# Nanobody mutations against a Thalassobaculum DUF6455 protein

The target is a DUF6455 domain-containing protein from Thalassobaculum, and the sequence used here may be just one domain of it. The site is mostly helical, with some loop residues, and mixes nonpolar side chains with charged and polar ones.

Target sequence: MLGTRWVEEHSALFGRMAERKGVDWSKVTGPADAIAVRHAVHACLSCRDVAACRTALDAPADTPQDMEFCPNRELFERFTRTG

Starting nanobody (a 126-residue VHH): QVQLVESGGGPVEAGGSLRLSCAASGRFSYSAVDAWFRQAPGKEREFLSVLSLRDGRTSIADSVKGRFTMSRDPAKITVYLQMNGLKPEDTAVYYCAAGAIFIGGLITSEDFFDDWGQGTQVTVSS

Folding the sequences together gives this model.
Amino acid sequence: MLGTRWVEEHSALFGRMAERKGVDWSKVTGPADAIAVRHAVHACLSCRDVAACRTALDAPADTPQDMEFCPNRELFERFTRTG
Amino acid sequence: QVQLVESGGGPVEAGGSLRLSCAASGRFSYSAVDAWFRQAPGKEREFLSVLSLRDGRTSIADSVKGRFTMSRDPAKITVYLQMNGLKPEDTAVYYCAAGAIFIGGLITSEDFFDDWGQGTQVTVSS
């Protein structure tokens, strides 16, 4: 809120990162999983590495990118199709 | 913080229609999606529908698809649940909820949503 644009940008980047990591939302099947995703969205809304996130996601999907900055790295791995 | 207030509930005869409204008010905060749930006596809250406030996309539960429709008034930050063909089984308290992101209706657990209204009673007589 600080600005509506802050929320819109971070929410869009959350969705793009999940897609890039191959997240399968159908694996979110119970209350604990839903709570974890909700917390991850809010962790992203508090994240200050927007420039790094945007740069990594603007690169082609087949180009290796360092994504260690992302606070949700482990959450996305938990819900990937192959995980 | 978002405060949500449902309205439009009440008694209705089977086969009838109601339109529920959910209005947001209070201090400014973000909200990217609104959803409707209901809770019948003795049952858990049941997901009904979700709408993206950004672009109007919706998803609706199979149990009410074809009878219930969710829509919005973007000028007033109000969402609606149009309920047609009501049955006694639709008797419940109906709640609106708000969350931070639209994930195509794939996450339908009540625990995904941040803020909730107090509910409005719908009672369908046979």
């Amino acid at each position: 809120m600080l600005g509506t644009r802050w929320v819109e940008e971070h929410s869009a980047l959350f969705g793009r990162m999940a897609e890039r990591k191959g997240v399968d939302w159908s694996k979110v099947t119970g209350p604990a999983d839903a709570i974890a995703v909700r917390h991850a969205v809010h962790a992203c809304l508090s994240c200050r590495d927007v420039a790094a996130c945007r740069t990594a996601l603007d690169a082609p999907a087949d180009t290796p990118q360092d994504m260690e900055f992302c606070p949700n790295r482990e959450l996305f791995e938990r819900f990937t199709r192959t995980g | 913080q978002v405060q949500l207030v449902e309205s439009g509930g009440g008694p209705v005869e089977a086969g009838g229609s109601l339109r529920l409204s959910c209005a947001a008010s209070g201090r400014f905060s973000y909200s990217a999606v609104d959803a409707w749930f209901r809770q019948a006596p003795g049952k858990e809250r049941e997901f009904l529908s979700v709408l993206s406030l950004r672009d109007g996309r919706t998803s609706i539960a199979d149990s009410v698809k074809g009878r219930f429709t969710m829509s919005r008034d973007p000028a007033k930050i109000t969402v609606y649940l149009q309920m047609n063909g009501l049955k006694p089984e639709d008797t419940a308290v109906y709640y609106c909820a708000a969350g931070a992101i639209f994930i195509g209706g794939l996450i339908t657990s009540e625990d995904f949503f941040d803020d909730w209204g107090q509910g409005t009673q719908v009672t369908v007589s046979s």

Numbering runs sequentially along each chain and follows no antibody scheme. All structures and binding outcomes here are computational estimates, and none has been measured. Each mutant is made from, and compared with, the best design so far, called the reference.

## Phe113Asn

This CDR3 mutant is predicted to bind worse than the starting design and is dropped. Phe113 only grazes target Arg38, yet with Asn the nanobody cannot be placed reliably. So slight a contact does not explain the loss; perhaps the ring supports the loop's shape.

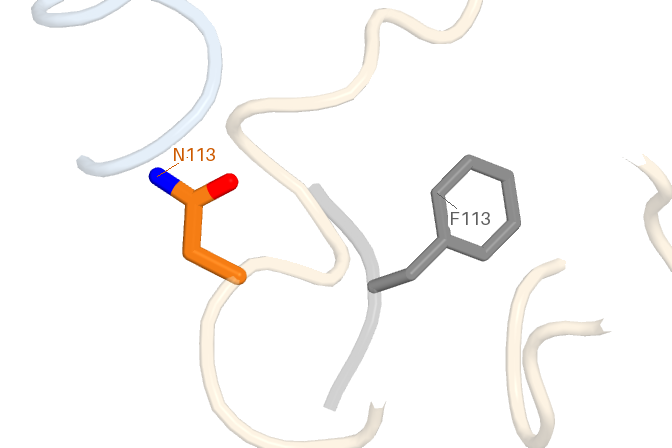
Phe113Asn laid onto the earlier pose, with the old side chain gray and the new one orange; target residues, blue in these close-ups, are too distant to appear. In every panel, a dashed line is a polar contact in that particular model; only those that persist from model to model count as bonds in the text.

## Phe112Asp

The predicted effect of this CDR3 mutation is negative, so the reference stays. Phe112 rests against target Val37 and Arg38, while the Asp mutant has no dependable binding mode. A carboxylate might look like a partner for arginine, but it probably cannot replace the ring's nonpolar surface.

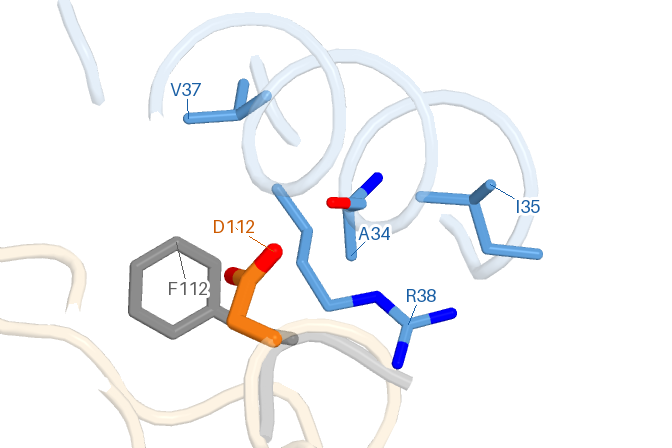
Phe112Asp laid onto the earlier pose, beside target Ala34, Ile35, Val37 and Arg38.

## Arg54Phe + Ile101Trp + Phe113Tyr

This combination is computed to be unfavorable and is not kept. In the reference, CDR3 Ile101 sits against target Ser11, Phe14 and Val41, while CDR2 Arg54 and CDR3 Phe113 just brush target Ala12 and Arg38, respectively. The mutant's placement is uncertain. Trp may be too bulky at 101, but any of the three mutations could be responsible.

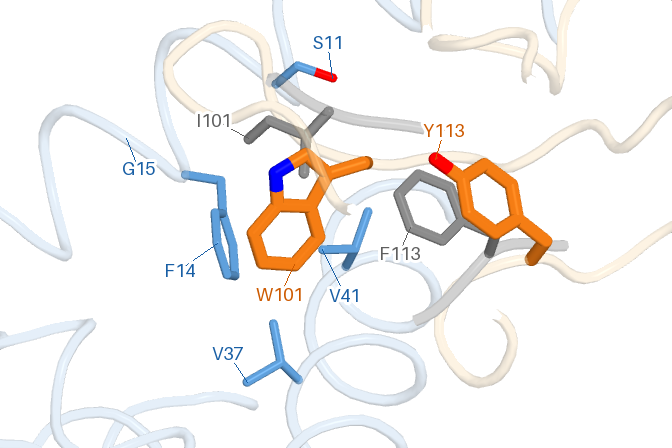
Ile101Trp and Phe113Tyr with target Ser11, Phe14, Gly15, Val37 and Val41.

## Ala100Leu + Ser109Phe

This CDR3 double mutant is predicted to bind better and becomes the reference. Both original side chains are small and hardly reach the target. Leu100 now lies against target Val41, His42 and Leu45, and Phe109 covers target Val28, Thr29, Gly30 and Ala34. Nearby, binder Leu106 gains target Val28 and Val37 as Ile107 lets go of Val28. Burying more nonpolar surface is the likely benefit, though the credit cannot be divided between the mutations.

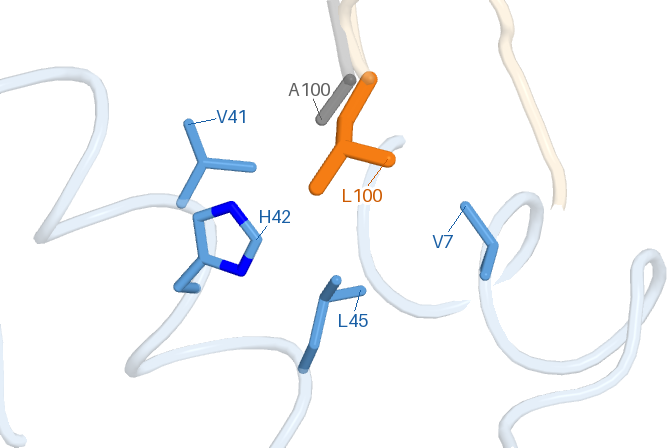
Ala100Leu with target Val7, Val41, His42 and Leu45.

## Phe112His

With His at this CDR3 position, the nanobody is expected to be a weaker binder, and Phe stays. Packing against target Arg38 fades to glancing contact with Ala34 and Arg38. Binder Ile101 also loses target Val41, amid shifts around Leu106 and Phe109. Together with the Asp result, this suggests that position 112 needs a large hydrophobic side chain.

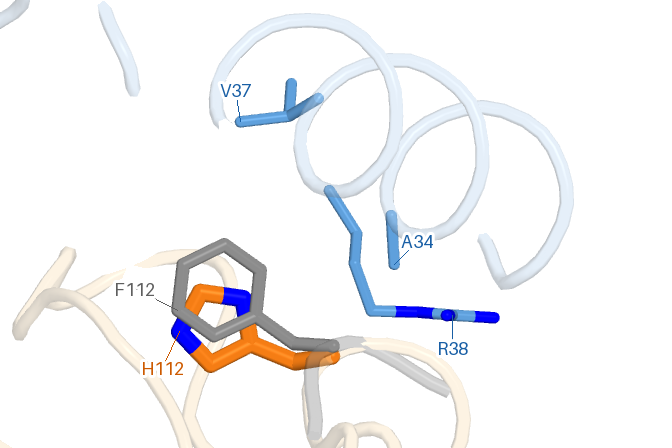
Phe112His with target Ala34, Val37 and Arg38.

## Leu106Val

Shortening this CDR3 side chain is predicted to be advantageous, and the mutant is the new reference. Val touches the same target residues as Leu: Trp25, Val28 and Val37. The contacts alone do not explain the gain, although a compact, beta-branched residue may fit this hydrophobic patch with less strain.

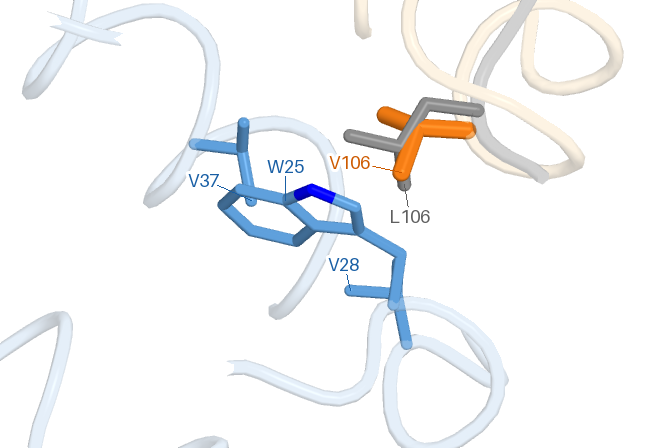
Leu106Val with target Trp25, Val28 and Val37.

## Phe28Ile + Leu100Ile + Ile103Met

The trio is predicted to bind worse and is set aside. In CDR3, Ile100 keeps Leu's target partners, and Met103 reaches beyond target Trp25 to Phe14 and Val37. In CDR1, position 28 loses a faint contact with target Thr4. Binder Asp114 also stops packing against target His42. No single cause stands out, and the wider reach at 103 is not enough to deliver a predicted gain.

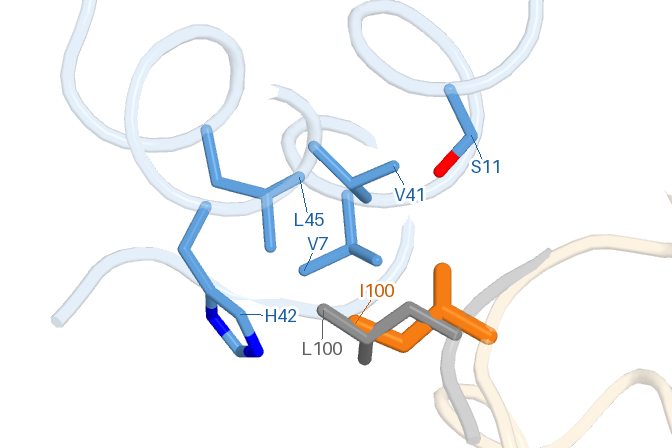
Leu100Ile with target Val7, Ser11, Val41, His42 and Leu45.

## Asp111Ile

This CDR3 mutation is predicted to be severely damaging, so Asp stays. Asp111 lies against target Pro31 and Ile35 and makes a backbone hydrogen bond to Arg38. With Ile, no reliable pose emerges. A backbone bond does not itself require Asp, so the branched side chain may be disturbing the loop's conformation, or the negative charge near Arg38 may be missed.

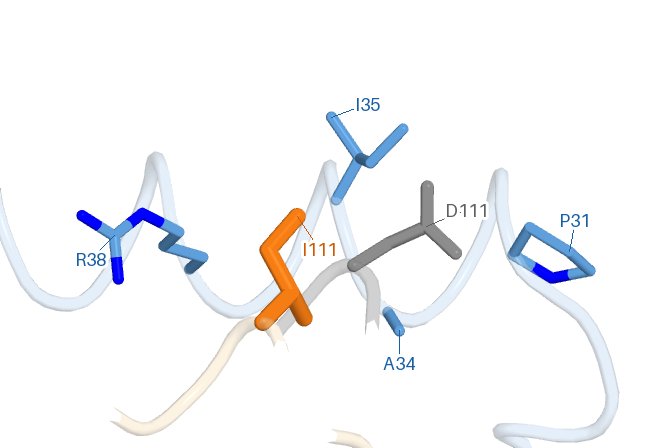
Asp111Ile with target Pro31, Ala34, Ile35 and Arg38.

## Leu100Val + Ile103Tyr + Phe109Asn

This CDR3 mutant is expected to be a much weaker binder and is discarded. It alters the residues facing the target's Val41–Leu45 stretch, Trp25 and Val28–Ala34 stretch, respectively, and its position on the target becomes uncertain. Shrinking two hydrophobic side chains while adding a bulky, more polar one plausibly undermines the fit, but their separate effects are unknown.

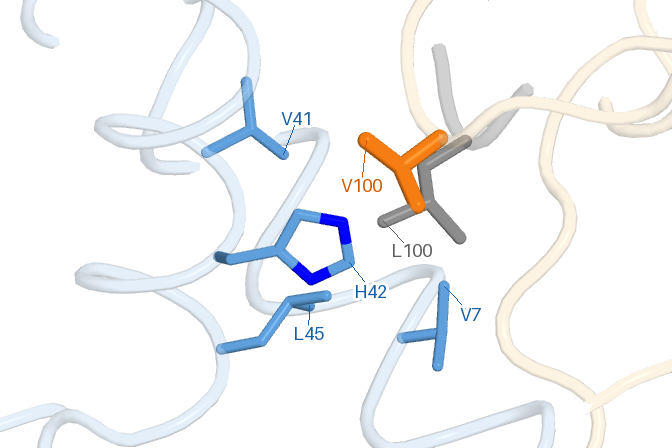
Leu100Val with target Val7, Val41, His42 and Leu45.

## Phe28Thr

This CDR1 mutation is predicted to be tolerated, with essentially no change, and the reference remains as it is. Phe28 only skims target Thr4, and Thr makes no lasting contact. Elsewhere, binder Ile107 picks up target Trp25, Val28 and Val37, while Val106 loses the latter two and Ile101 loses Val41. The ring at 28 appears dispensable.

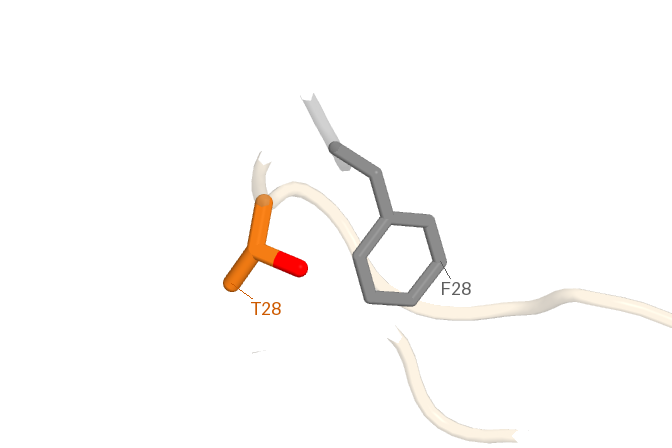
Phe28Thr, with no target residue near enough to draw.

## Arg54Tyr + Phe109Ile

The predicted effect of this pair is negative, and neither mutation is retained. In the current reference, CDR2 Arg54 forms a salt bridge with target Glu8. Tyr touches Glu8 and Thr4 but cannot supply the charge. In CDR3, Ile109 keeps target Val28, Thr29 and Ala34 but misses Gly30, where a flat ring can lie close to the backbone. Either loss could matter.

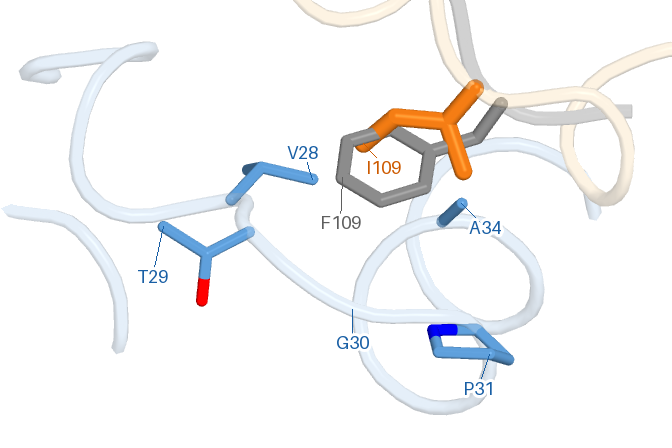
Phe109Ile with target Val28, Thr29, Gly30, Pro31 and Ala34.

## Leu100Asn + Ile101Tyr + Ile103Tyr

These CDR3 mutations are computed to be strongly unfavorable and are dropped. The pose shifts: Asn100 leaves the target's Val41, His42 and Leu45, and Tyr101 occupies that patch instead. Tyr103 meets target Phe14 and Trp25, while binder Val106 loses Trp25, Val28 and Val37, with Ile107 partly filling in. The loop seems to settle into a poorer arrangement, for which no one mutation can be blamed.

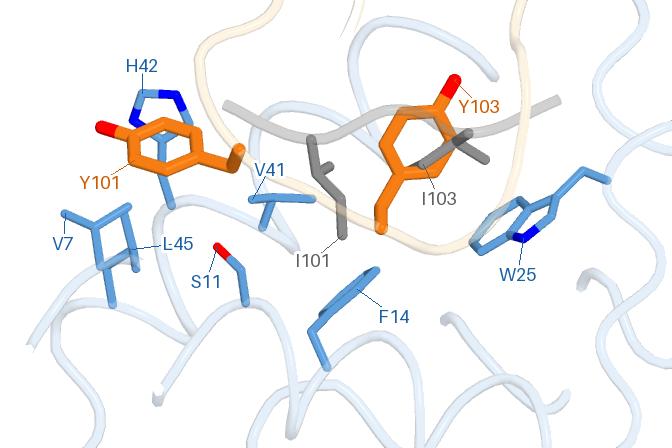
Ile101Tyr and Ile103Tyr with target Val7, Ser11, Phe14, Trp25, Val41, His42 and Leu45.

## Phe28Thr + Ile101Phe

This mutant is expected to be a stronger binder and takes over as the reference. CDR3 Ile101 touches target Ser11 and Val41, whereas Phe also reaches Val7, His10, Phe14, Cys44 and Leu45, bridging helical surfaces. Binder Phe112 gains target Val41, although Leu100 loses His42 and Asp114 loses its salt bridge to Arg38. CDR1 Thr28 again makes no lasting contact and is neutral alone, so the ring at 101 probably provides the gain.

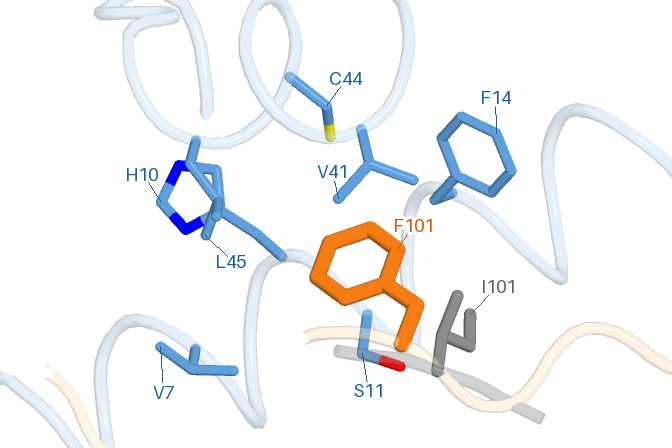
Ile101Phe with target Val7, His10, Ser11, Phe14, Val41, Cys44 and Leu45.

## Ala32Tyr + Asp34Met + Asp55Thr

This set is predicted to be damaging and is left behind. Positions 32 and 34 in CDR1 and 55 in CDR2 make no consistent target contact before or after. Binder Ser31 gains a contact with target Glu8, which does not account for the decline. An indirect effect on loop structure is possible.

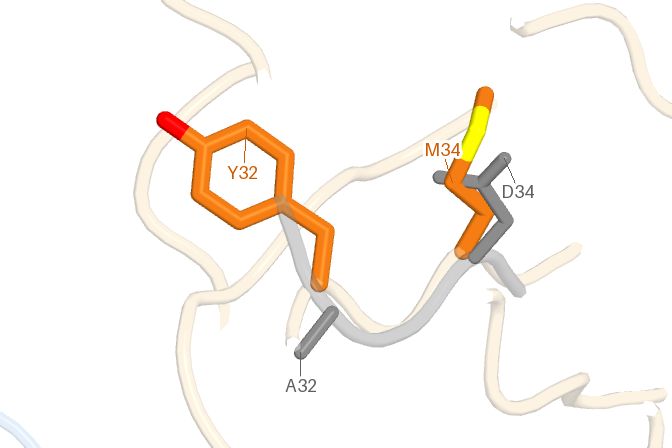
Ala32Tyr and Asp34Met, with no target residue within drawing distance.

## Ser52Asn + Gly104Asn + Phe113Tyr

The predicted effect is positive, and all three mutations enter the reference. CDR2 position 52 stays off the target, and CDR3 position 104 still only grazes target Trp25. Tyr113 keeps an aromatic ring but loses a backbone hydrogen bond to target Arg38. Meanwhile, binder Arg54 gains a salt bridge to target Glu8, and Phe112 loses Val41. That bridge may help, but the mutated residues' own contacts offer no explanation.

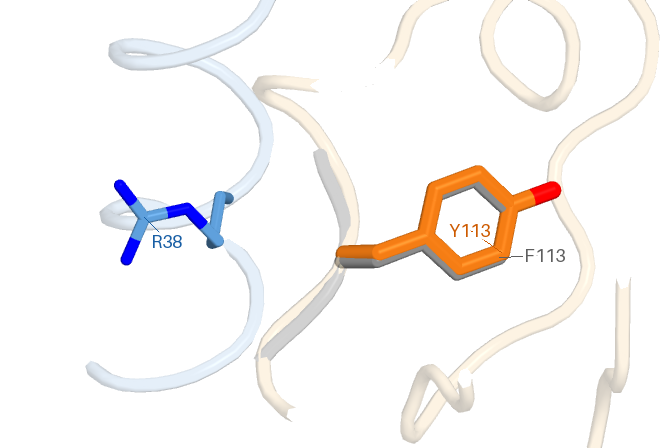
Phe113Tyr beside target Arg38.

## Ser29Asp + Phe101Tyr + Asp111Phe

This mutant is predicted to bind far worse and is rejected. CDR3 Tyr101 hydrogen bonds to the backbone of target Ser11 but loses Val7, His10, Cys44 and Leu45, suggesting that the hydroxyl reorients the ring. CDR1 Asp29 still hydrogen bonds to target Thr4, and CDR3 Phe111 preserves Asp's contacts. Binder Arg54 loses target Glu8, while Asp114 regains its Arg38 salt bridge. The reduced packing at 101 is a plausible cause, though it is not isolated.

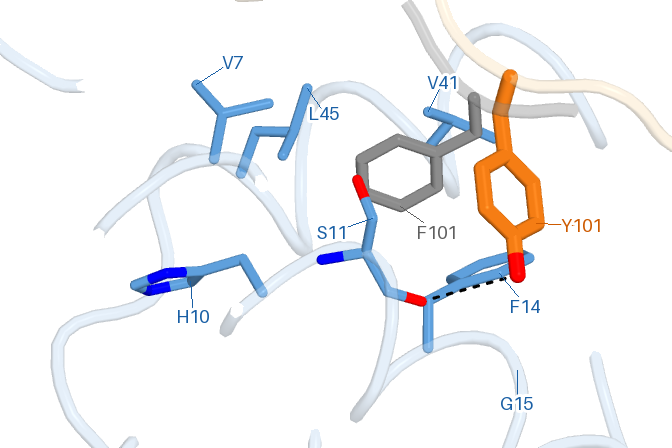
Phe101Tyr with target Val7, His10, Ser11, Phe14, Gly15, Val41 and Leu45.

## Tyr30Asn + Phe101Leu

The pair is computed to be unfavorable, leaving the reference unchanged. CDR1 Tyr30 covers target Leu2, Gly3 and Val7; Asn keeps only Val7 and adds a hydrogen bond to Thr4. CDR3 Leu101 reaches target Ser11, Phe14 and Val41 but not the ring's other partners. The Arg54 salt bridge to target Glu8 again gives way to one between Asp114 and target Arg38. The new polar contacts apparently cannot offset the losses.

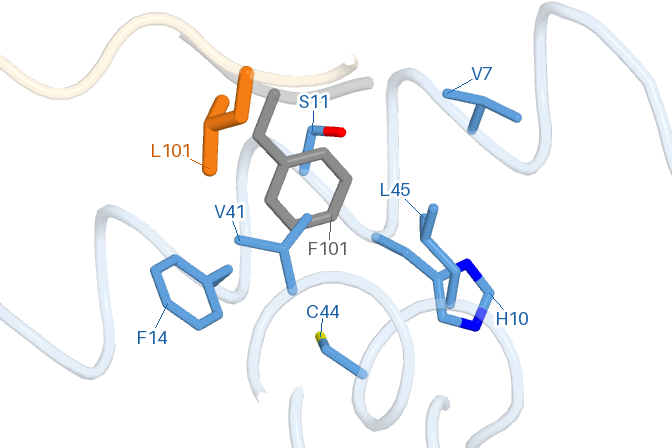
Phe101Leu with target Val7, His10, Ser11, Phe14, Val41, Cys44 and Leu45.

## Ile103Tyr + Phe112Tyr

This CDR3 mutant is expected to be a far weaker binder and is not adopted. Tyr112 keeps target Val37 and Arg38, and Tyr103 adds Gly15 to Phe14 and Trp25. However, binder Phe101 loses target Val7 and Cys44, and Val106 loses Trp25. Tyr103 may crowd its neighbors: every mutant carrying it fares much worse in the predictions, though it is never tested alone.

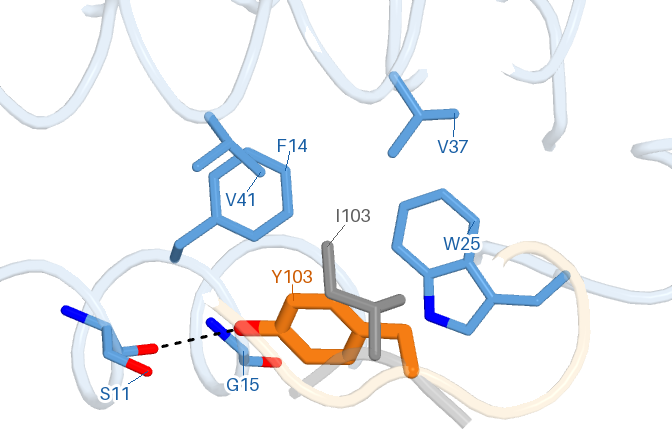
Ile103Tyr with target Ser11, Phe14, Gly15, Trp25, Val37 and Val41.

## The best design and what the target favors

The best design carries Phe28Thr + Ser52Asn + Ala100Leu + Ile101Phe + Gly104Asn + Leu106Val + Ser109Phe + Phe113Tyr. It is predicted to bind far better than the start, and its interface is modelled with confidence.

Final sequence: QVQLVESGGGPVEAGGSLRLSCAASGRTSYSAVDAWFRQAPGKEREFLSVLNLRDGRTSIADSVKGRFTMSRDPAKITVYLQMNGLKPEDTAVYYCAAGLFFINGVITFEDFYDDWGQGTQVTVSS

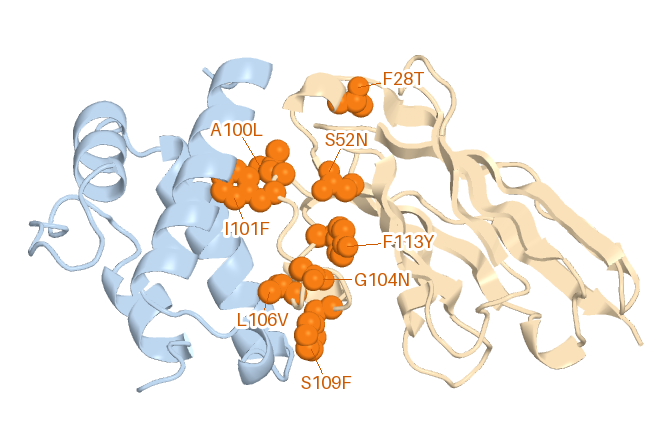
The final complex, with the target pale blue, the nanobody pale orange and the side chains that differ from the start as orange spheres.

The predictions favor a largely hydrophobic CDR3 with closely fitted side chains. Phe101 spans the target's Val7, Phe14, Val41 and Leu45, with Leu100 alongside at Leu45. Compact aliphatic residues, Ile103 and Val106, suit the patch around target Trp25. Phe109 covers the target's Val28–Gly30 loop, and Phe112 lies against its Val37 and Arg38.

Polar contacts complete the modelled interface: binder Arg54 pairs with target Glu8, Asp111 makes a backbone hydrogen bond to Arg38, and Asp114 hydrogen bonds to His42. In CDR1, Ser29 and Tyr30 hold the target's N-terminal end.

The predictions argue most directly against Asp or His at 112, Ile at 111 and Asn at 113, where an aromatic ring seems preferred. With less certainty, since these mutations come in combinations, they also disfavor Tyr at 103, Trp, Tyr or Leu at 101, and small or polar replacements at 100 and 109.